# A nanobody against the helical face of ClpS

A leucine sat in the middle of this site, on a target helix that also presented a proline, a glutamate, a histidine and a lysine. The target was the ATP-dependent Clp protease adaptor protein ClpS from Marinilabiliaceae, and the binder was a nanobody. All structures and effects on binding here were a model's predictions, presumably reasonable but never measured.

Target sequence: MASYDKKDKKRRQDSENGHDHVLILHNDDVNTFDNVIDALVTFCDHDNIQAEQCATLAHYLGSCEIKRGTLPDLLEIHKMLTAQSLKVSIHQLIGP

Starting nanobody: EVQLVESGGGLVQAGGSLRLSCVASGITLSKNTIAWYRQPPGNERDWVATILDDYSVEADSVKGRFTVSRDNAKNTLYLQMNSLEPEDTATYYCWDYNTRIWGQGTLVTVSS

The two are predicted to dock like this:
């Protein structure tokens, strides 16, 4: 599902503080499948199979979880995906 | 010593507005990821909004009604709350992700 990309500080970005957030991709009428897949690979660390599955789920089910992380990390990704005209939202999974 | 102090809470009628402040000392807010959380009575702390640099994201439940801003000269984070609803009643906290410090909280009560 989501790739686990860094252990670099492990220590604090993580569930040790009791907080996790998730980034959700929503279906839109603007982007092609290829554009969505490319954005997910580029900004969310998906491989092509994962990105295609997420784009397909967003299309048919309305939304798909695309990445979990800390708010600082997801805020940056939210900014980048929004700049690509993708519809994304951030939701809390666990509080700190 | 690092400290975050919230203020501006109080009793307000539904549909009203309040502006909360979070004053920081011992850190420079402009370099940190700062978030507003709230704890409704009897519930856990819920994320409200986050700002980093000039980019902010709000939780869906407050989007369009709450705005986060920052005054770097005063080292202060603000939460402008408009169109308040009774469900917004909570103790509001600011949280700094870099230092992992909470403020003491400020109570907002929204009456019908």
């Amino acid at each position: 599902m989501a790739s686990y990309d860094k252990k670099d500080k492990k220590r604090r970005q993580d569930s040790e503080n009791g907080h996790d957030h998730v980034l959700i991709l929503h279906n839109d009428d603007v982007n092609t499948f290829d554009n969505v897949i490319d954005a997910l690979v580029t900004f969310c660390d998906h491989d092509n199979i994962q990105a295609e599955q997420c784009a397909t789920l967003a299309h048919y089910l309305g939304s798909c979880e695309i990445k979990r992380g800390t708010l600082p990390d997801l805020l940056e990704i939210h900014k980048m995906l929004t700049a690509q005209s993708l519809k994304v939202s951030i939701h809390q999974l666990i509080g700190p | 010593e690092v400290q975050l102090v919230e203020s501006g809470g109080g009793l307000v009628q539904a549909g009203g507005s309040l502006r909360l402040s979070c004053v920081a000392s011992g850190i420079t807010l402009s370099k940190n990821t700062i978030a507003w959380y709230r704890q409704p009575p009897g519930n856990e702390r819920d994320w409200v909004a986050t700002i980093l640099d000039d980019y902010s994201v709000e939780a869906d439940s407050v989007k369009g009604r709450f705005t986060v801003s920052r005054d770097n000269a005063k080292n202060t984070l603000y939460l402008q709350m408009n169109s308040l609803e009774p469900e917004d009643t909570a103790t509001y906290y600011c949280w700094d992700y870099n230092t992992r410090i909470w403020g003491q909280g400020t109570l907002v009560t929204v009456s019908s």

Numbering ran sequentially along each chain, without an antibody scheme. The central leucine was target L75. In the starting model, binder Y55 and V57 of CDR2 lay against it, while T33 of CDR1 and Y97 of CDR3 met target P72. Framework residues R45 and W47 formed backbone hydrogen bonds to target Q92 on a neighbouring strand, and binder Y37, W95 and W102 touched target P96. Each mutant was built on the current lead, the best design up to that point, and compared with it.

## CDR2 and CDR3 around target L71 and L75

The first mutant combined T50V with Y97N, and predicted affinity fell. Binder T50 had only grazed target L71 and L75, whereas the Y97 ring had rested on H19, L71 and P72. The model could not place the mutant reliably. A small, polar asparagine was probably a poor substitute for a ring on that largely nonpolar patch.

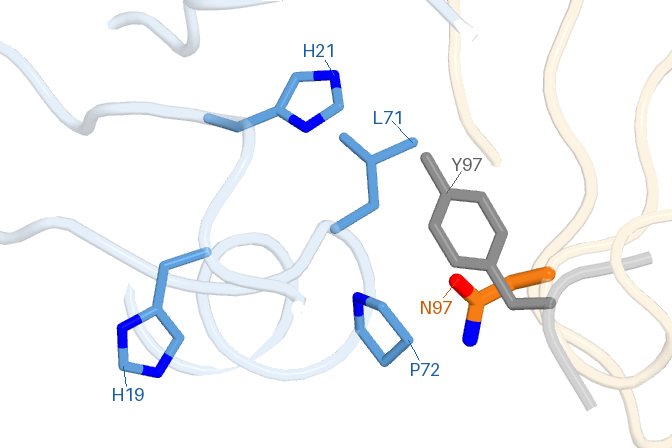
Y97N near target H19, H21, L71 and P72, with the old side chain gray, the new one orange and target residues blue. These views use one predicted model apiece and draw its polar contacts as dashes; only those that persist from model to model count as bonds in the text.

With T50V alone, predicted affinity rose sharply. Valine is nearly the same shape as threonine but has a methyl in place of the hydroxyl, and it settled against target L71 and L75. Removing a polar group from beside two leucines likely explained the gain. This mutant became the current lead, and it also identified Y97N as the harmful half of the previous pair.

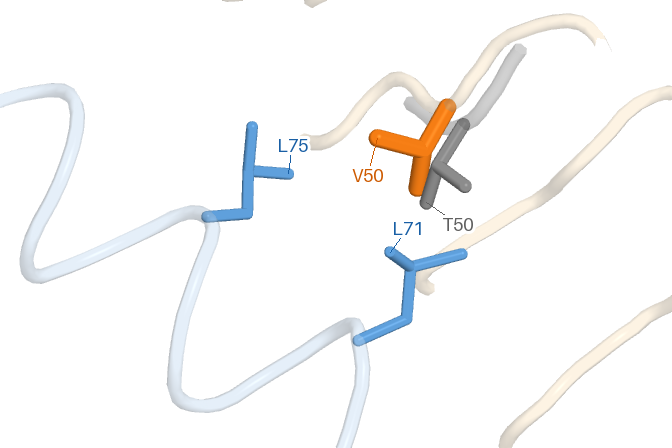
T50V beside target L71 and L75.

I51W together with Y97L made the modelled interaction much weaker. Binder I51 had been marginal to target L75, and Y97 had covered L71 and P72. No dependable pose emerged. Tryptophan may have crowded the base of CDR2, or leucine may have failed to replace the flat ring.

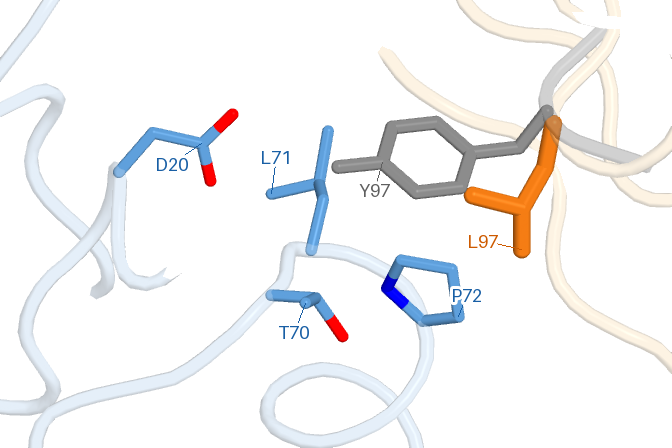
Y97L laid onto the earlier design's pose, with target D20, T70, L71 and P72.

## The tyrosines facing target H78 and P72

Predicted affinity dropped steeply for Y55F with Y97W. Binder F55 still lay along target L75, H78 and K79, but lacked the hydroxyl that had hydrogen-bonded to H78 and T82. W97 kept L71 and P72 and reached H21 and P96 as well. Elsewhere, binder W95 gained target P96, while W47 lost H21 and V57 lost I90. The missing hydrogen bonds, displacement by the larger ring, or both could have been responsible.

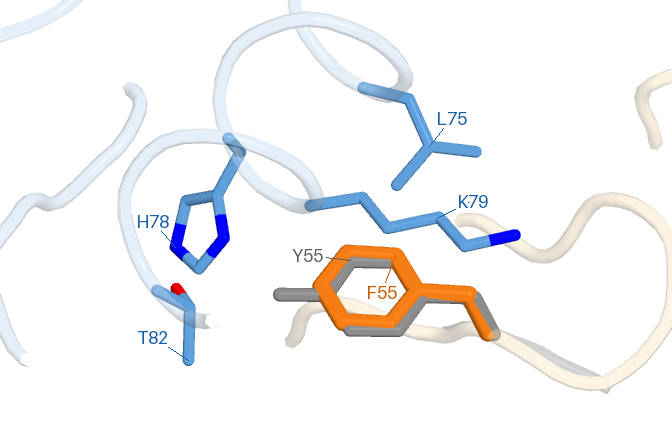
Y55F with target L75, H78, K79 and T82.

Pairing Y55P with Y97F also left the modelled interaction far weaker. There was no trustworthy pose from which to read new contacts. Phenylalanine retained a ring at binder position 97, but proline could supply neither the reach nor the hydroxyl of Y55, and it may have distorted CDR2.

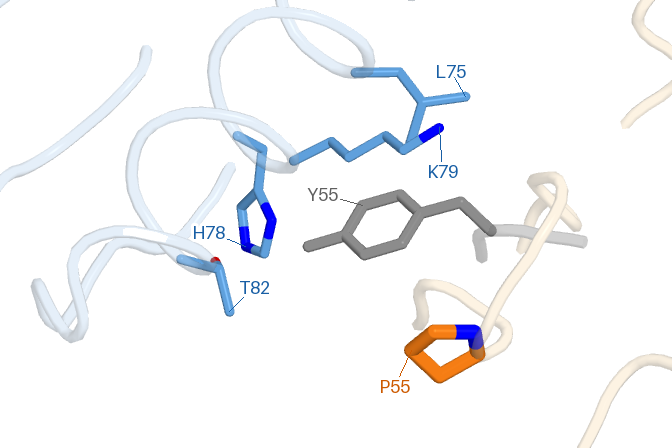
Y55P laid onto the earlier design's pose, with target L75, H78, K79 and T82.

The Y55V and Y97D mutant showed a large fall in predicted affinity. Its placement was uncertain too. Valine was probably too short to span target L75 to T82, and aspartate would have brought a charge to nonpolar L71 and P72. The two effects could not be separated.

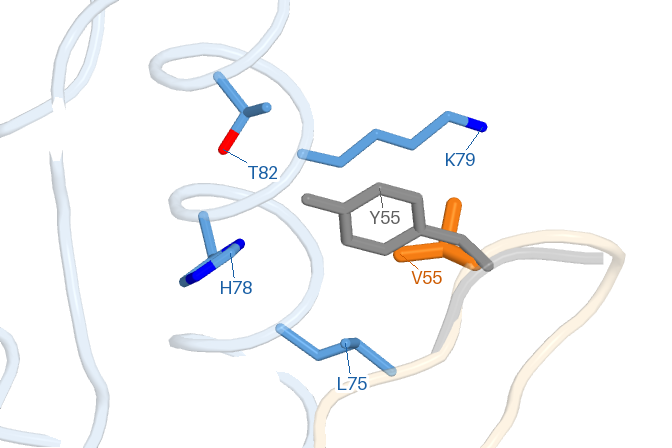
Y55V laid onto the earlier design's pose, with target L75, H78, K79 and T82.

## CDR1 and CDR2 along the target helix

When T33Y was combined with T99N, the modelled interaction got stronger. Binder T33 had touched only target P72, but tyrosine extended over L75 and E76 and hydrogen-bonded to E76. Binder position 99 had no persistent target contact with either side chain. The contacts made Y33 the likelier contributor, though neither change was tried alone. Both passed into the current lead.

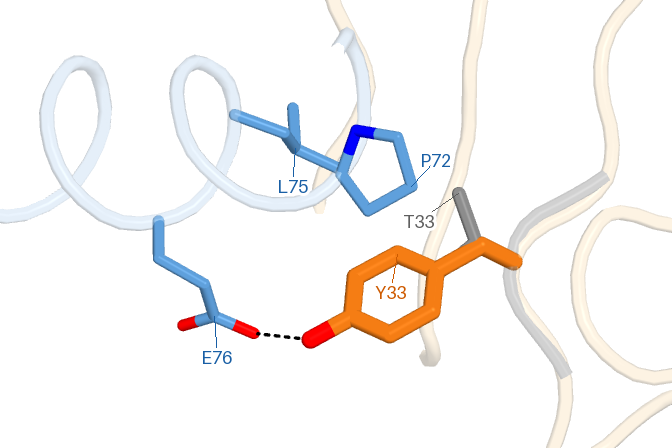
T33Y with target P72, L75 and E76.

S56T lowered predicted affinity. Binder S56 had brushed target L75, and threonine made no lasting contact. So small a difference hardly explained the result, although a branched side chain between Y55 and V57 might have altered the local backbone.

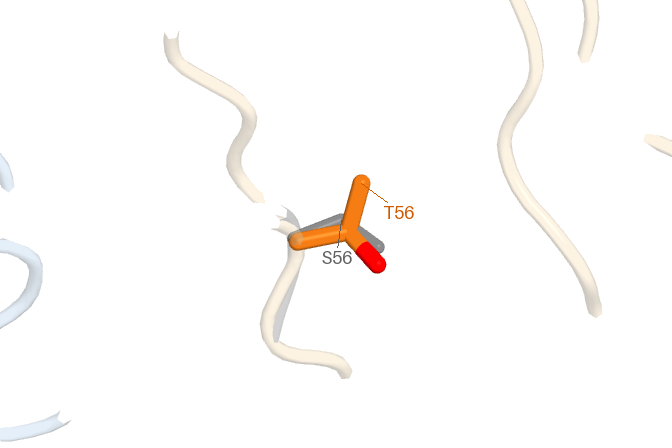
S56T, with no target residue close enough to be drawn.

Y33A with the reversion V50T weakened the modelled interaction greatly. Binder A33 held only target P72, and T50 once more just skimmed L71 and L75. Binder L52 moved against target E76, and D53 came close to that same residue, acid facing acid. Since valine had already outperformed threonine at position 50, the reversion probably accounted for much of the loss, leaving alanine's share unknown.

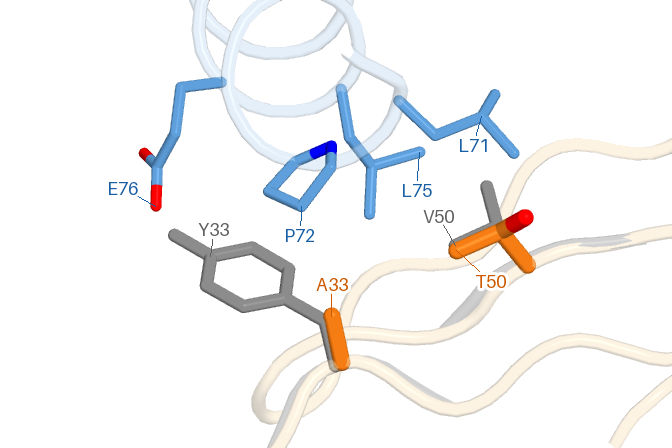
Y33A and V50T with target L71, P72, L75 and E76.

On its own, Y55E caused predicted affinity to fall a long way. The model no longer settled on a pose. Glutamate can accept hydrogen bonds and might have seemed a match for target H78 and K79, but it offered no ring to cover L75. This single change suggested that polar groups alone could not do the work of binder Y55.

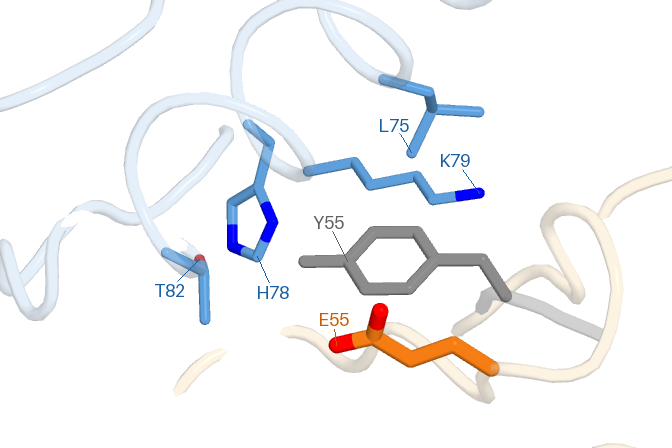
Y55E with target L75, H78, K79 and T82.

## Positions bordering target L71 and L75

The modelled interaction got weaker with A35G and S56G. Binder A35 and S56 gave up their light contacts with target L71 and L75, respectively. Farther away, binder R45 lost its backbone hydrogen bond to target Q92, W47 lost its side-chain contact with Q92, and V57 left I90, although D60 gained H91. The two glycines may have loosened the scaffold that held the binder against the target strand.

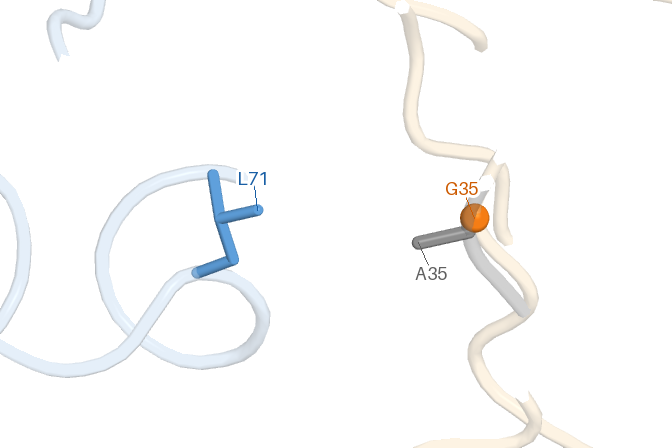
A35G beside target L71.

I51V left predicted affinity about the same. Both side chains were at the fringe of target L75, and the only contact lost was that between binder W47 and target Q92. The shorter branched residue apparently served equally well, and the current lead stayed as it was.

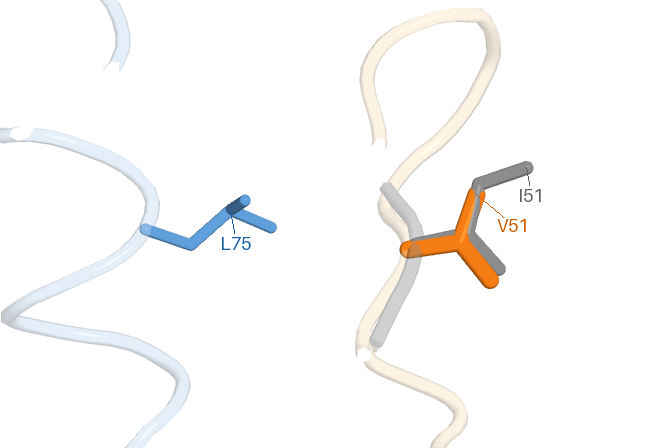
I51V beside target L75.

For V50M with Y97L, predicted affinity fell heavily. Binder V50 had fitted against target L71 and L75, and Y97 against L71 and P72, but the mutant could not be positioned with confidence. Methionine may have been too long for the space. However, Y97L had also appeared in an earlier large loss, so methionine could not be singled out.

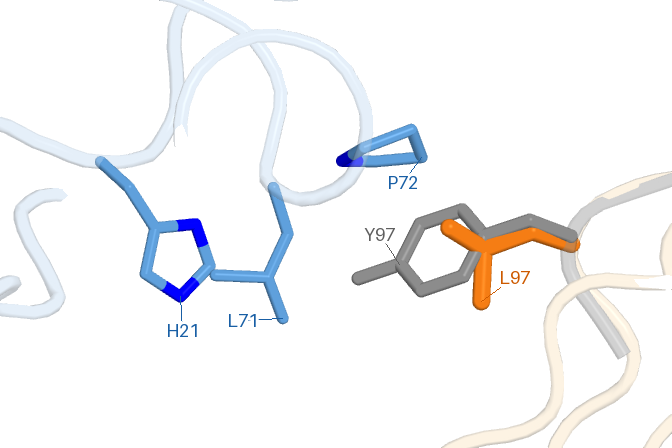
Y97L laid onto the earlier design's pose, with target H21, L71 and P72.

## The acidic edge at target D73 and E76

Y33R made the modelled interaction considerably weaker. Arginine kept target P72 and formed salt bridges with D73 and E76, but it lost L75 and the whole pose shifted. Binder W47 left target H21 and I90, and R45 left P96. In exchange, binder L52 met target P72, W95 met P96, and R100 hydrogen-bonded to the backbone of S15. Pairing the charges seemingly came at the expense of a better fit for the framework.

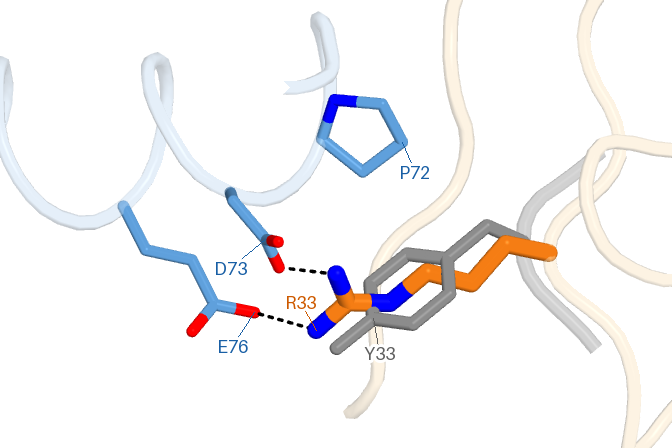
Y33R with target P72, D73 and E76, the old binder laid onto the new pose.

Combining Y33R with L52T likewise brought a steep decline in predicted affinity. Binder L52 had only slight contact with target L75 and E76, and this mutant had no reliable pose. Arginine had been damaging by itself, and the smaller, polar neighbour did not rescue it.

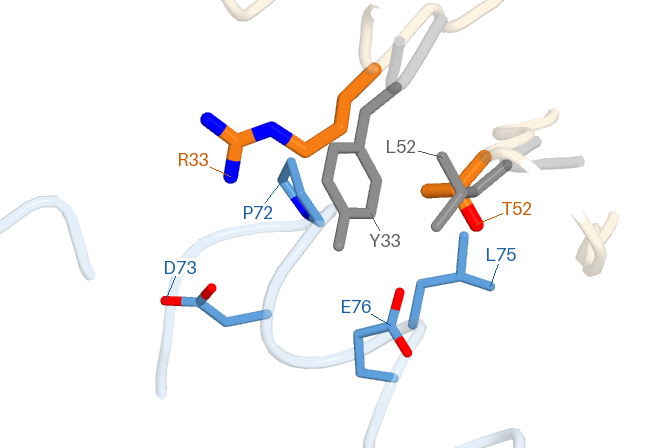
Y33R and L52T with target P72, D73, L75 and E76.

With Y33V, the modelled interaction was essentially unchanged. Valine touched only target P72, giving up L75, E76 and the hydrogen bond. Those extra tyrosine contacts were therefore dispensable in the model, and a good nonpolar fit against the proline may have mattered more. The current lead retained Y33.

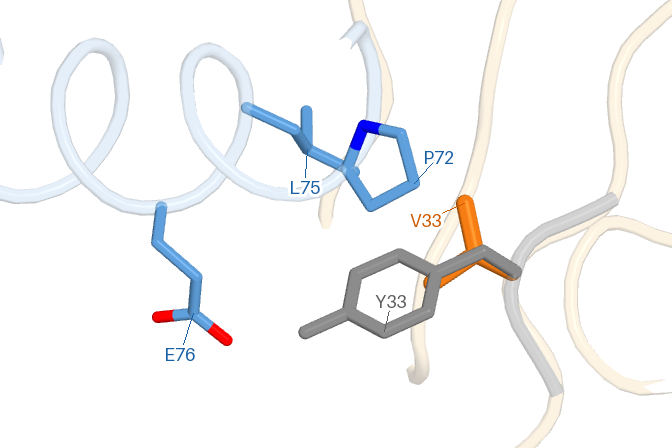
Y33V with target P72, L75 and E76.

## CDR2 from target I90 to E76

Predicted affinity fell far with Y55E and V57E together. Binder V57 had bridged target L75, H78 and I90, next to the patch covered by Y55. No credible pose remained. A second carboxylate probably suited this surface poorly, but Y55E alone had already caused a large loss, so the effect of V57E stayed unresolved.

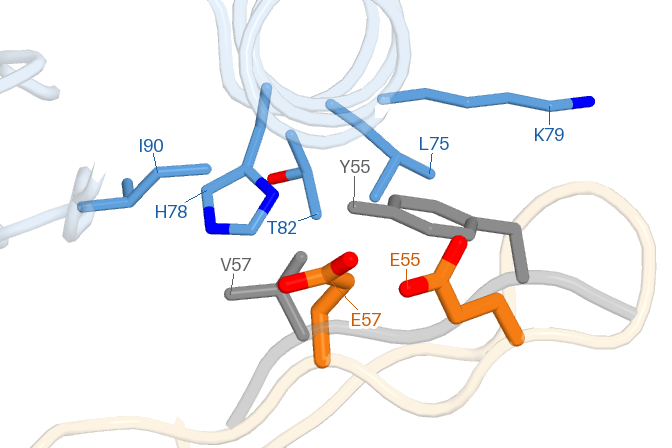
Y55E and V57E laid onto the earlier design's pose, with target L75, H78, K79, T82 and I90.

I51V joined with L52Y raised predicted affinity. Binder V51 stayed peripheral to target L75, and Y52, like the leucine before it, only grazed L75 and E76. Binder D60 gained target H91, while W47 lost its side-chain contact with Q92. Because I51V alone had been neutral, the gain pointed to L52Y or to the combination, but the contacts did not explain it. Both changes entered the current lead.

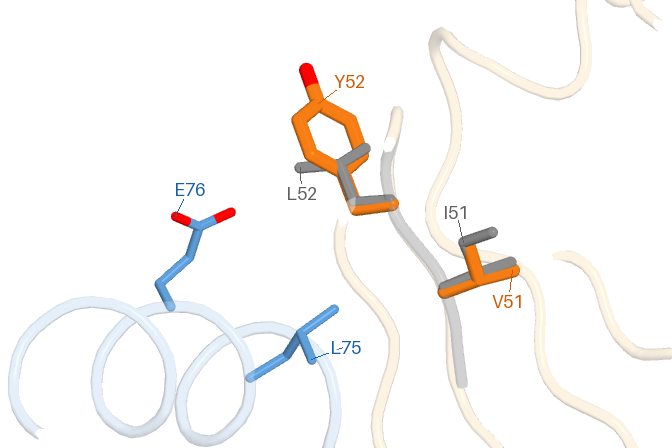
L52Y and I51V with target L75 and E76.

Y33N with Y52M produced a much weaker modelled interaction. The mutant lost both rings near target L75 and E76, and its pose was unresolved. Polar asparagine may have covered P72 less well than tyrosine or valine, though the loss of binder Y52 could also have contributed.

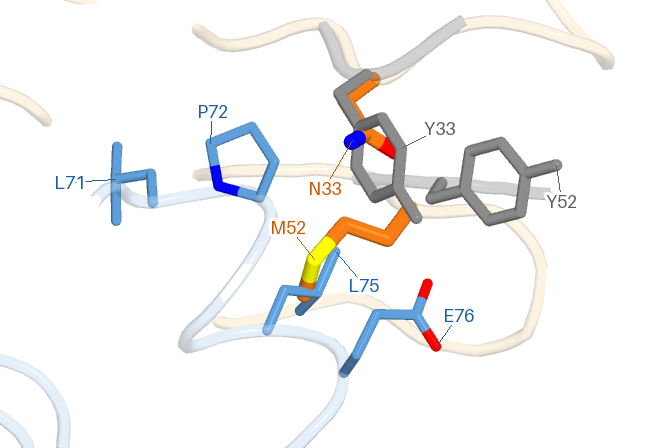
Y33N and Y52M laid onto the earlier design's pose, with target L71, P72, L75 and E76.

## The whole interface

The best design carried T33Y, T50V, I51V, L52Y and T99N. Its predicted affinity was far above that of the starting nanobody, and its interface was modelled with confidence.

Final nanobody: EVQLVESGGGLVQAGGSLRLSCVASGITLSKNYIAWYRQPPGNERDWVAVVYDDYSVEADSVKGRFTVSRDNAKNTLYLQMNSLEPEDTATYYCWDYNNRIWGQGTLVTVSS

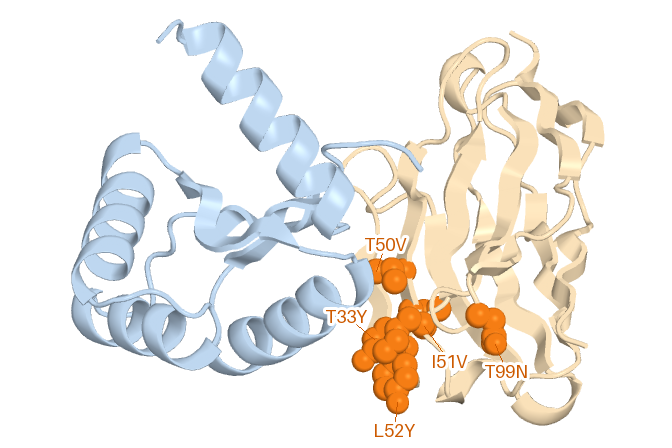
The final complex, with the target pale blue, the binder pale orange and side chains that differ from the start as orange spheres.

The predictions favored nonpolar cover for target L71, P72 and L75. The clearest gain came from a compact valine at binder position 50, against the two leucines. Position 33 suited tyrosine or valine over P72. Tyrosine was favored at 55, where its ring covered L75, H78 and K79 and its hydroxyl bonded to H78 and T82. It was also preferred at 97, over L71 and P72, although only asparagine could be judged separately there. Tyrosine at 52, alongside V51, helped for reasons that remained unclear.

The rest of the modelled interface relied on binder V57 and W47 against target I90, backbone hydrogen bonds from R45 and W47 to Q92, and Y37 and W102 against P96. The predictions argued against threonine at binder position 50, glutamate at 55, asparagine at 97, threonine at 56 and paired glycines at 35 and 56. They also disfavored arginine at 33, whose salt bridges to the target came with a shifted pose and lost framework contacts.